# Side-chain swaps in a minibinder against a Rhodobacterales DUF309 domain-containing protein

Target sequence: MAGAEISLPPHAHQPGRNPRHGEEVFAAAHASVRPGMDLAALEASLAWRSGWLFITKGYFWEAHEVLEPVWLALPPNAPERRFVQGLIQTANAALKLAMVQPRAALRIVDIAEALLAECASHPALLGLPRRPVEDYLSSIRHDSAEMARKLAL

Starting binder: MDYLEIWDGYPSDDFEARMKRILKWLIEANVPEAEFKRVLRELLKKAGGRSKKYRKIAKDALKEFRRRRRQ

In silico complex, binder last:
């Protein structure tokens, strides 16, 4: 199959503040992952490739949406599953921060850091180095703590 | 790992669609029936208990799960 081009969603969704996306927005990403795919196939999938890109571009709700089938496709005890869950929680924390909920963001950062720590023996998983994810998560922690102080939370 | 742990930070207004997608995935993956039933119970618990809508979705999914295994 020729590699599918990654499209950004038409807007970054914030629940309760702008419209939900129609199901068609994620159809190609969802279809790119099926039960029984090996790690090489998952690494190449549109869903996986879209996940980190969406996080870096501020599409946090959407990153969760496309990463979920990748997470489902992985064995429960695999380090890759912990890593993908860590990415999902990174996106969730970033969404809370974007929605001005810094205490919720900080709680989720703790969860994401614990998940990333469980795969610390792997410098990269599914072709994504852990270091950029950890750096991003650290920035979310910093910004959330700063916002919480500013809001007297 | 609980299938529901990744839903923190996700608004509940999408719960029906997500429940259906997870159930469809488990059917396609042909997971053991005990695991399918366990996930069904967890989804119904997250749905807030006694909703007739979600119990019907679960019943239909279990029926489809069993139908697929007979083929």
């Amino acid at each position: 199959m020729a590699g599918a081009e990654i499209s950004l969603p038409p807007h970054a969704h914030q629940p309760g503040r702008n419209p939900r996306h129609g199901e068609e927005v994620f159809a190609a990403a969802h279809a790119s992952v099926r039960p029984g795919m090996d790690l090489a196939a998952l690494e190449a999938s549109l869903a996986w490739r879209s996940g980190w890109l969406f996080i870096t571009k501020g599409y946090f709700w959407e990153a969760h949406e496309v990463l979920e089938p990748v997470w489902l496709a992985l064995p429960p005890n695999a380090p890759e599953r912990r890593f993908v869950q860590g990415l999902i929680q990174t996106a969730n924390a970033a969404l809370k921060l974007a929605m001005v909920q810094p205490r919720a963001a900080l709680r989720i950062v703790d969860i994401a850091e614990a998940l990333l720590a469980e795969c610390a023996s792997h410098p990269a998983l599914l072709g994504l180095p852990r270091r950029p994810v950890e750096d991003y998560l650290s920035s979310i922690r910093h910004d959330s703590a700063e916002m919480a102080r500013k809001l007297a939370l | 790992m609980d299938y529901l742990e990744i839903w923190d930070g996700y608004p509940s207004d999408d719960f029906e669609a997500r429940m259906k997608r997870i159930l469809k995935w488990l059917i396609e993956a042909n997971v053991p029936e005990a695991e399918f039933k366990r996930v069904l119970r967890e989804l119904l618990k997250k749905a807030g208990g006694r909703s007739k809508k979600y119990r019907k979705i679960a019943k239909d999914a279990l029926k489809e799960f069993r139908r697929r295994r007979r083929q």

The site was largely helical, combining acidic target residues (E65, E68) with nonpolar ones (P35, W61, W71, L72) and a loop bearing R20. The binder met it with an N-terminal loop and its first helix. All structures and binding outcomes here were computed, not measured. Each variant was built on the incumbent, the best design up to that point.

## 1. Position 3

The first swap was Y to M at position 3, where the loop tyrosine lay against target L72. The variant was predicted to come out behind the incumbent. No reliable binding pose emerged, perhaps because flexible methionine replaced a broad ring poorly.

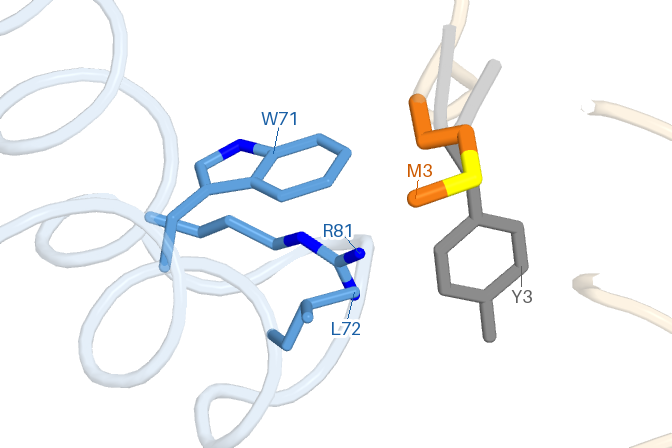
Y to M at position 3 near target W71, L72 and R81, with the old side chain gray, the new orange and target residues blue. Throughout, dashed lines are the polar contacts of just the one model drawn; only those that persist from model to model count as bonds in the text.

## 2. Positions 5, 6 and 13

The loop received E to R at position 5, I to S at 6 and D to G at 13. E5 had hydrogen-bonded to target Q85, I6 had touched target E68, W71, Q85 and I88, and the D13 backbone had bonded to target R20. Modelled binding was impaired, and placement was uncertain. Charge reversal, lost nonpolar surface or added flexibility could each have contributed.

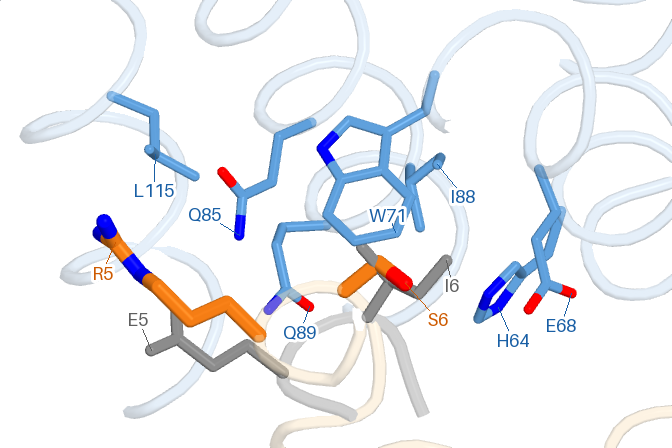
I to S at position 6 and E to R at 5, near target W71, Q85 and I88.

## 3. Positions 18 and 25

The first helix took R to N at position 18 and W to I at 25. R18 had formed salt bridges with target E65 and E68, while W25 covered target V33, R34, P35, L72 and A73. The binder appeared in prediction to underperform the incumbent, with no dependable pose. Losing the charge, the large ring or both was the likely cause.

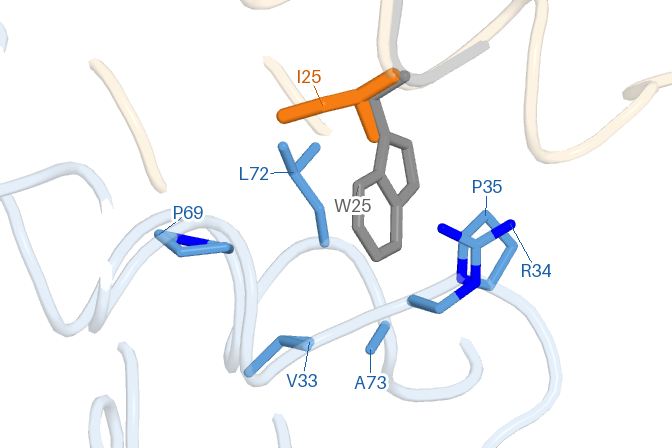
W to I at position 25, overlaid on the earlier pose near target V33, P35 and L72.

## 4. Positions 18 and 21

R to K at position 18 accompanied R to D at 21. Both helical arginines had paired with target E65; R18 also reached target E68, and R21 target H30. The computed effect on binding was unfavorable, and no pose was trustworthy. Lysine kept the charge, but aspartate may have been repelled by the acidic patch.

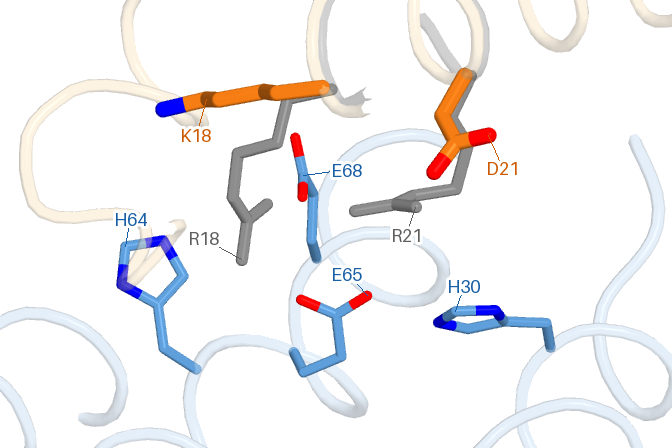
R to D at position 21 and R to K at 18, overlaid on the earlier pose near target H30, E65 and E68.

## 5. Positions 9, 18 and 25

G to D at position 9, a loop residue grazing target K96, joined R to N at 18 and W to I at 25, the salt-bridging and packing residues of variant 3. Affinity was expected to decrease. The pose again stayed unresolved, so any attraction to K96 apparently failed to compensate.

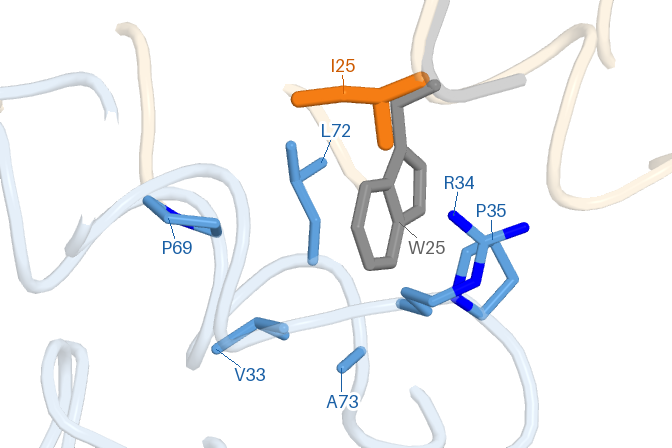
W to I at position 25, overlaid on the earlier pose near target R34, P35 and A73.

## 6. Positions 2 and 10

The loop took D to N at position 2 and Y to F at 10. D2 had brushed target W71, and Y10 had rested on target W61 and H64. The change was predicted to help, and became the incumbent. N2 stayed peripheral, while F10 kept both partners and added target N92. Binder E5 gained packing on target W71 and Q85 as binder M1 left W71. Removing the hydroxyl may have seated the ring better, though neither swap was tested alone.

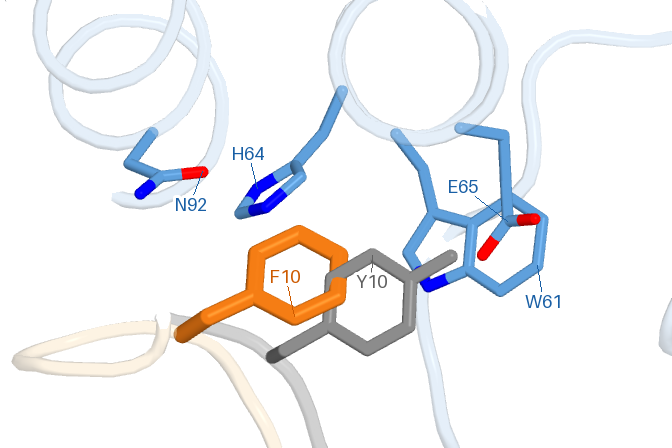
Y to F at position 10 near target W61, H64 and N92.

## 7. Position 1

M to Q at position 1 altered the terminal residue, which by then lay on target P76. This variant was computed to finish ahead of the incumbent and replaced it. Q1 kept P76 and hydrogen-bonded to target R81, as methionine had not. That bond plausibly outweighed losing binder F10's contact with target N92 and binder D14's salt bridge to target R20.

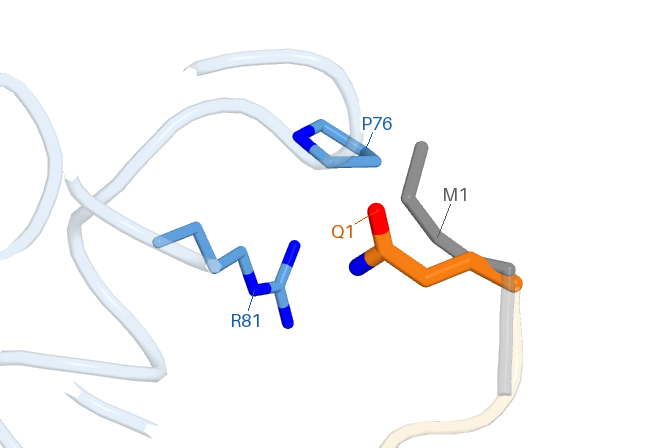
M to Q at position 1 near target P76 and R81.

## 8. Positions 6 and 21

I to T at position 6 was paired with R to M at 21. I6 had packed on target E68, W71, Q85 and I88, its backbone bonding to target H64; R21 had touched target H30 and paired with target E65. Modelling indicated weaker binding. T6 bonded to E68 but lost H64 and Q85, and M21 packed on target H30, E68 and P69. The missing salt bridge and several lost loop hydrogen bonds probably outweighed these gains.

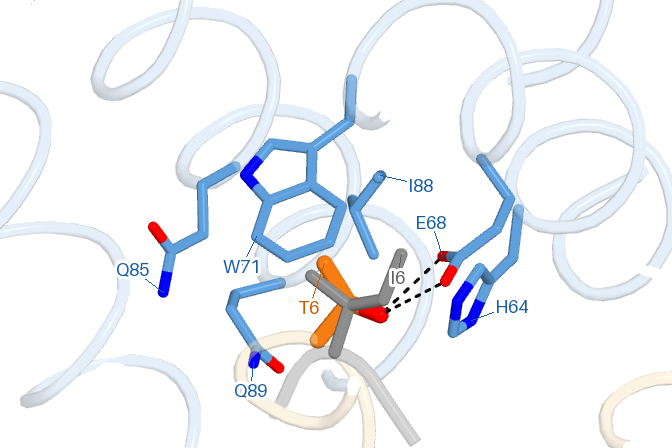
I to T at position 6 near target H64, E68 and W71.

## 9. Position 6

I to P at position 6 replaced the same isoleucine, beside target W71 and I88. The binder was predicted to fall far short of the incumbent, without a credible pose. Proline's smaller surface and constrained backbone may have suited this version of the loop poorly.

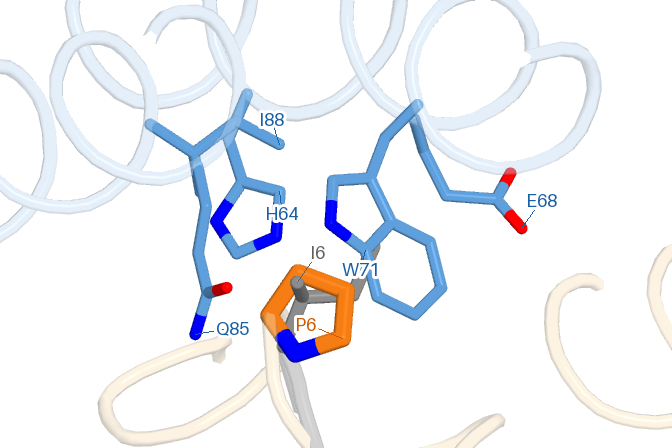
I to P at position 6 near target W71, Q85 and I88.

## 10. Positions 10 and 28

F to Y at position 10 came with E to D at 28. F10 had lain on target W61 and H64; helical E28 had touched target P35 and formed a salt bridge with target R34. The predicted effect was strongly unfavorable, leaving placement uncertain. The restored hydroxyl, the acid's shorter reach or both may have been responsible.

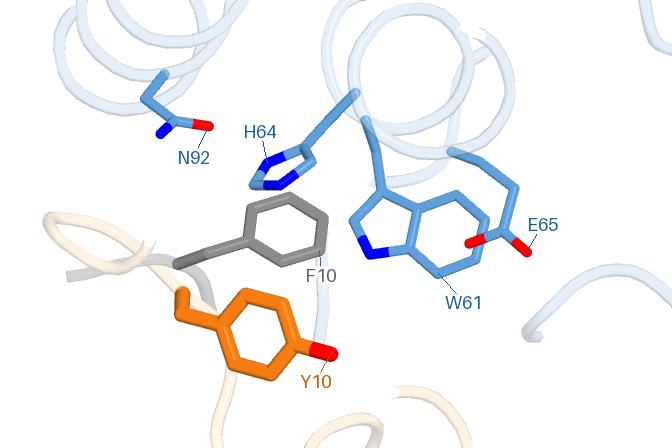
F to Y at position 10 near target W61, H64 and N92.

## 11. Positions 6, 14 and 22

This variant combined I to P at position 6, D to N at 14 and I to L at 22. I6 had spanned target E68, W71, Q85 and I88, loop residue D14 had touched target R20 close to the like-charged target E23, and helical I22 had met target L72. Predicted affinity increased, and all three swaps were carried forward.

P6 kept W71 and the backbone bond to target H64, and L22 kept L72. N14 retained R20, added target W61 and hydrogen-bonded to target E65. The binder backbone gained bonds from E5 to target Q85 and from G9 to target N92. Since proline alone had fared badly, the gain apparently depended on one or both companions, plausibly through relief of charge repulsion at 14.

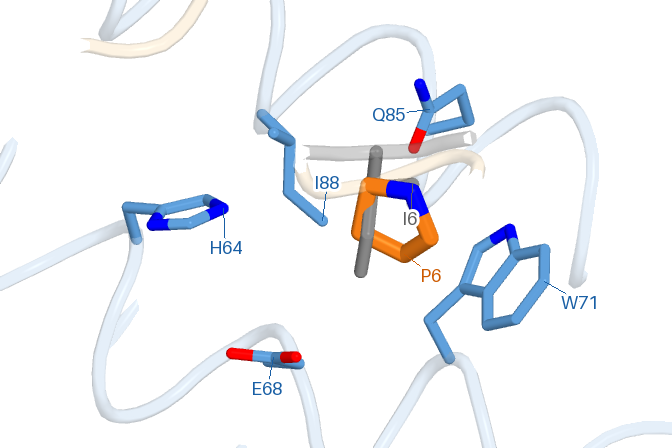
I to P at position 6 near target H64, E68 and W71.

## 12. Positions 2 and 11

N to S at position 2, at the edge of target W71, accompanied P to E at 11. P11 had packed on target P15 and L95, its backbone bonding to target W61. The change seemed to hurt modelled binding. S2 remained marginal, E11 held no stable contact, and binder positions 1, 5 and 6 lost hydrogen bonds. A flexible acid probably suited this nonpolar spot poorly.

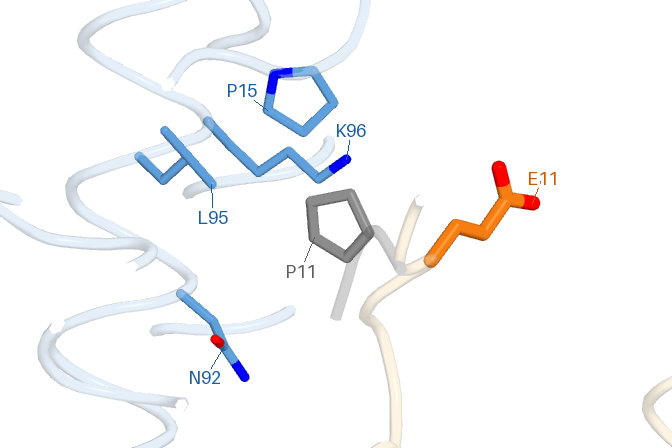
P to E at position 11 near target P15 and L95.

## 13. Positions 13, 25 and 29

The swaps were D to Q at position 13, W to S at 25 and A to M at 29. D13 had engaged target H13, P15 and R20, W25 had covered the patch around target P35 and L72, and A29 had adjoined P35. The variant was expected to trail the incumbent by far, and had no reliable pose. Stripping away the tryptophan ring was a plausible cause, though not an isolated one.

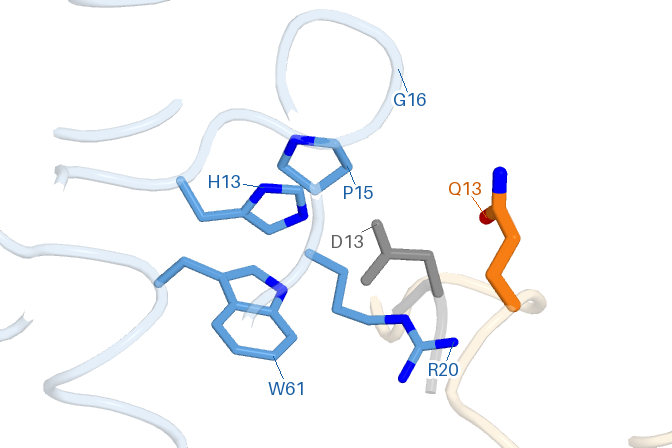
D to Q at position 13, overlaid on the earlier pose near target H13, P15 and R20.

## 14. Positions 5, 10 and 25

E to N at position 5 joined F to L at 10 and W to Y at 25. E5 had touched target W71 and Q85, F10 had nestled among target W61, H64, A91, N92 and L95, and W25 had covered its usual patch. Computed binding was severely impaired, with no settled placement. All three side chains shrank, which may have left gaps.

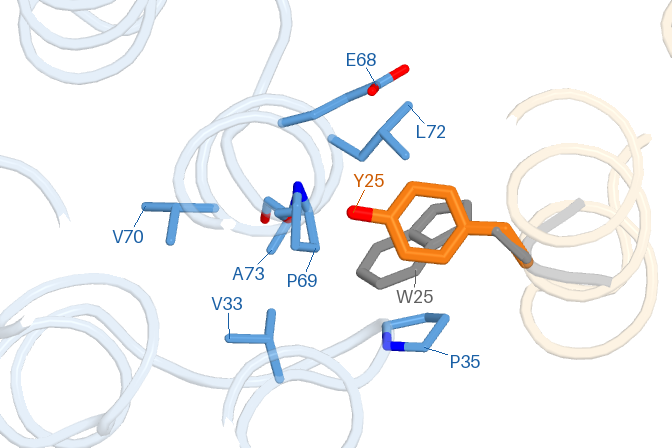
W to Y at position 25, overlaid on the earlier pose near target V33, P35 and L72.

## 15. Position 7

W to Y at position 7 changed a loop residue that had hydrogen-bonded to target E68. The binder was predicted to underperform the incumbent greatly. Y7 kept that bond and added packing on E68, so local contacts did not explain the drop. Lost backbone bonds from binder E5 and P11, to target Q85 and W61 respectively, suggested a shifted loop.

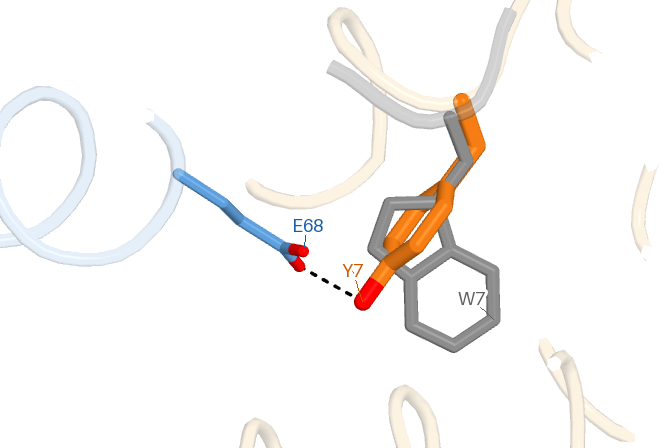
W to Y at position 7 near target E68.

## 16. Positions 1, 9 and 10

Q to M at position 1 came with G to P at 9 and F to Y at 10. Q1 had bonded to target R81, the G9 backbone to target N92 and K96, and F10 had packed between target W61 and L95. The computed effect on binding was unfavorable. M1 touched R81 without a hydrogen bond, P9 moved to target I108 and I111, and Y10 lacked any lasting contact. Proline, with no backbone NH, may have rerouted the loop.

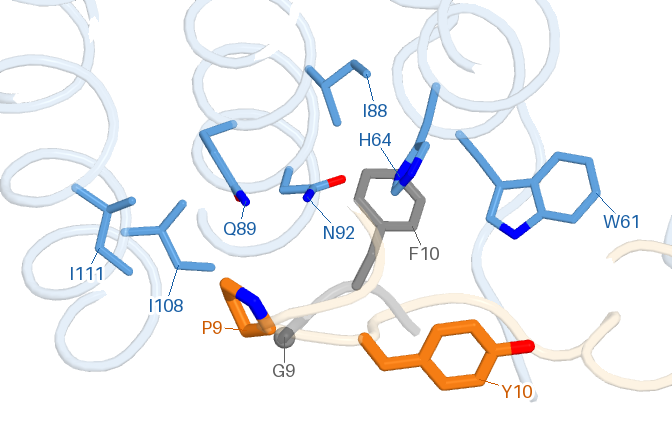
F to Y at position 10 and G to P at 9, near target W61, N92, I108 and I111.

## What the target favored

Variant 11, which retained the swaps of variants 6 and 7, was best overall, with a confidently modelled interface and far better predicted binding than the start.

Final binder: QNYLEPWDGFPSDNFEARMKRLLKWLIEANVPEAEFKRVLRELLKKAGGRSKKYRKIAKDALKEFRRRRRQ

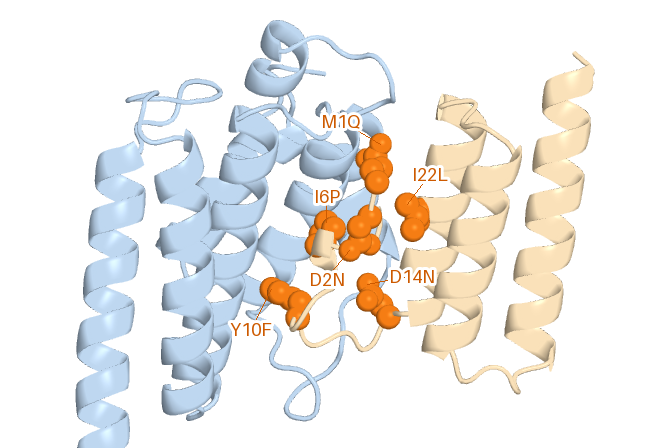
The final complex, with the target pale blue, the binder pale orange and side chains differing from the start as orange spheres.

In the binder's loop, the predictions favored a hydrogen-bond acceptor at position 1 for target R81, tryptophan at 7 by target E68, glycine at 9 by target N92, and phenylalanine and proline at 10 and 11 against target W61 and L95. D13 held the target's H13–R20 loop. Proline at 6 was favored only alongside neutral N14 and L22. In the helix, the preferred design kept arginines at 18 and 21 for the target's glutamates and tryptophan at 25 across target P35 and L72.

The predictions argued against smaller residues at 25, removing the helix's positive charges, tyrosine at 7 and swaps that disturbed the loop's backbone bonds. Many of these preferences rested on combined swaps and remained inferences.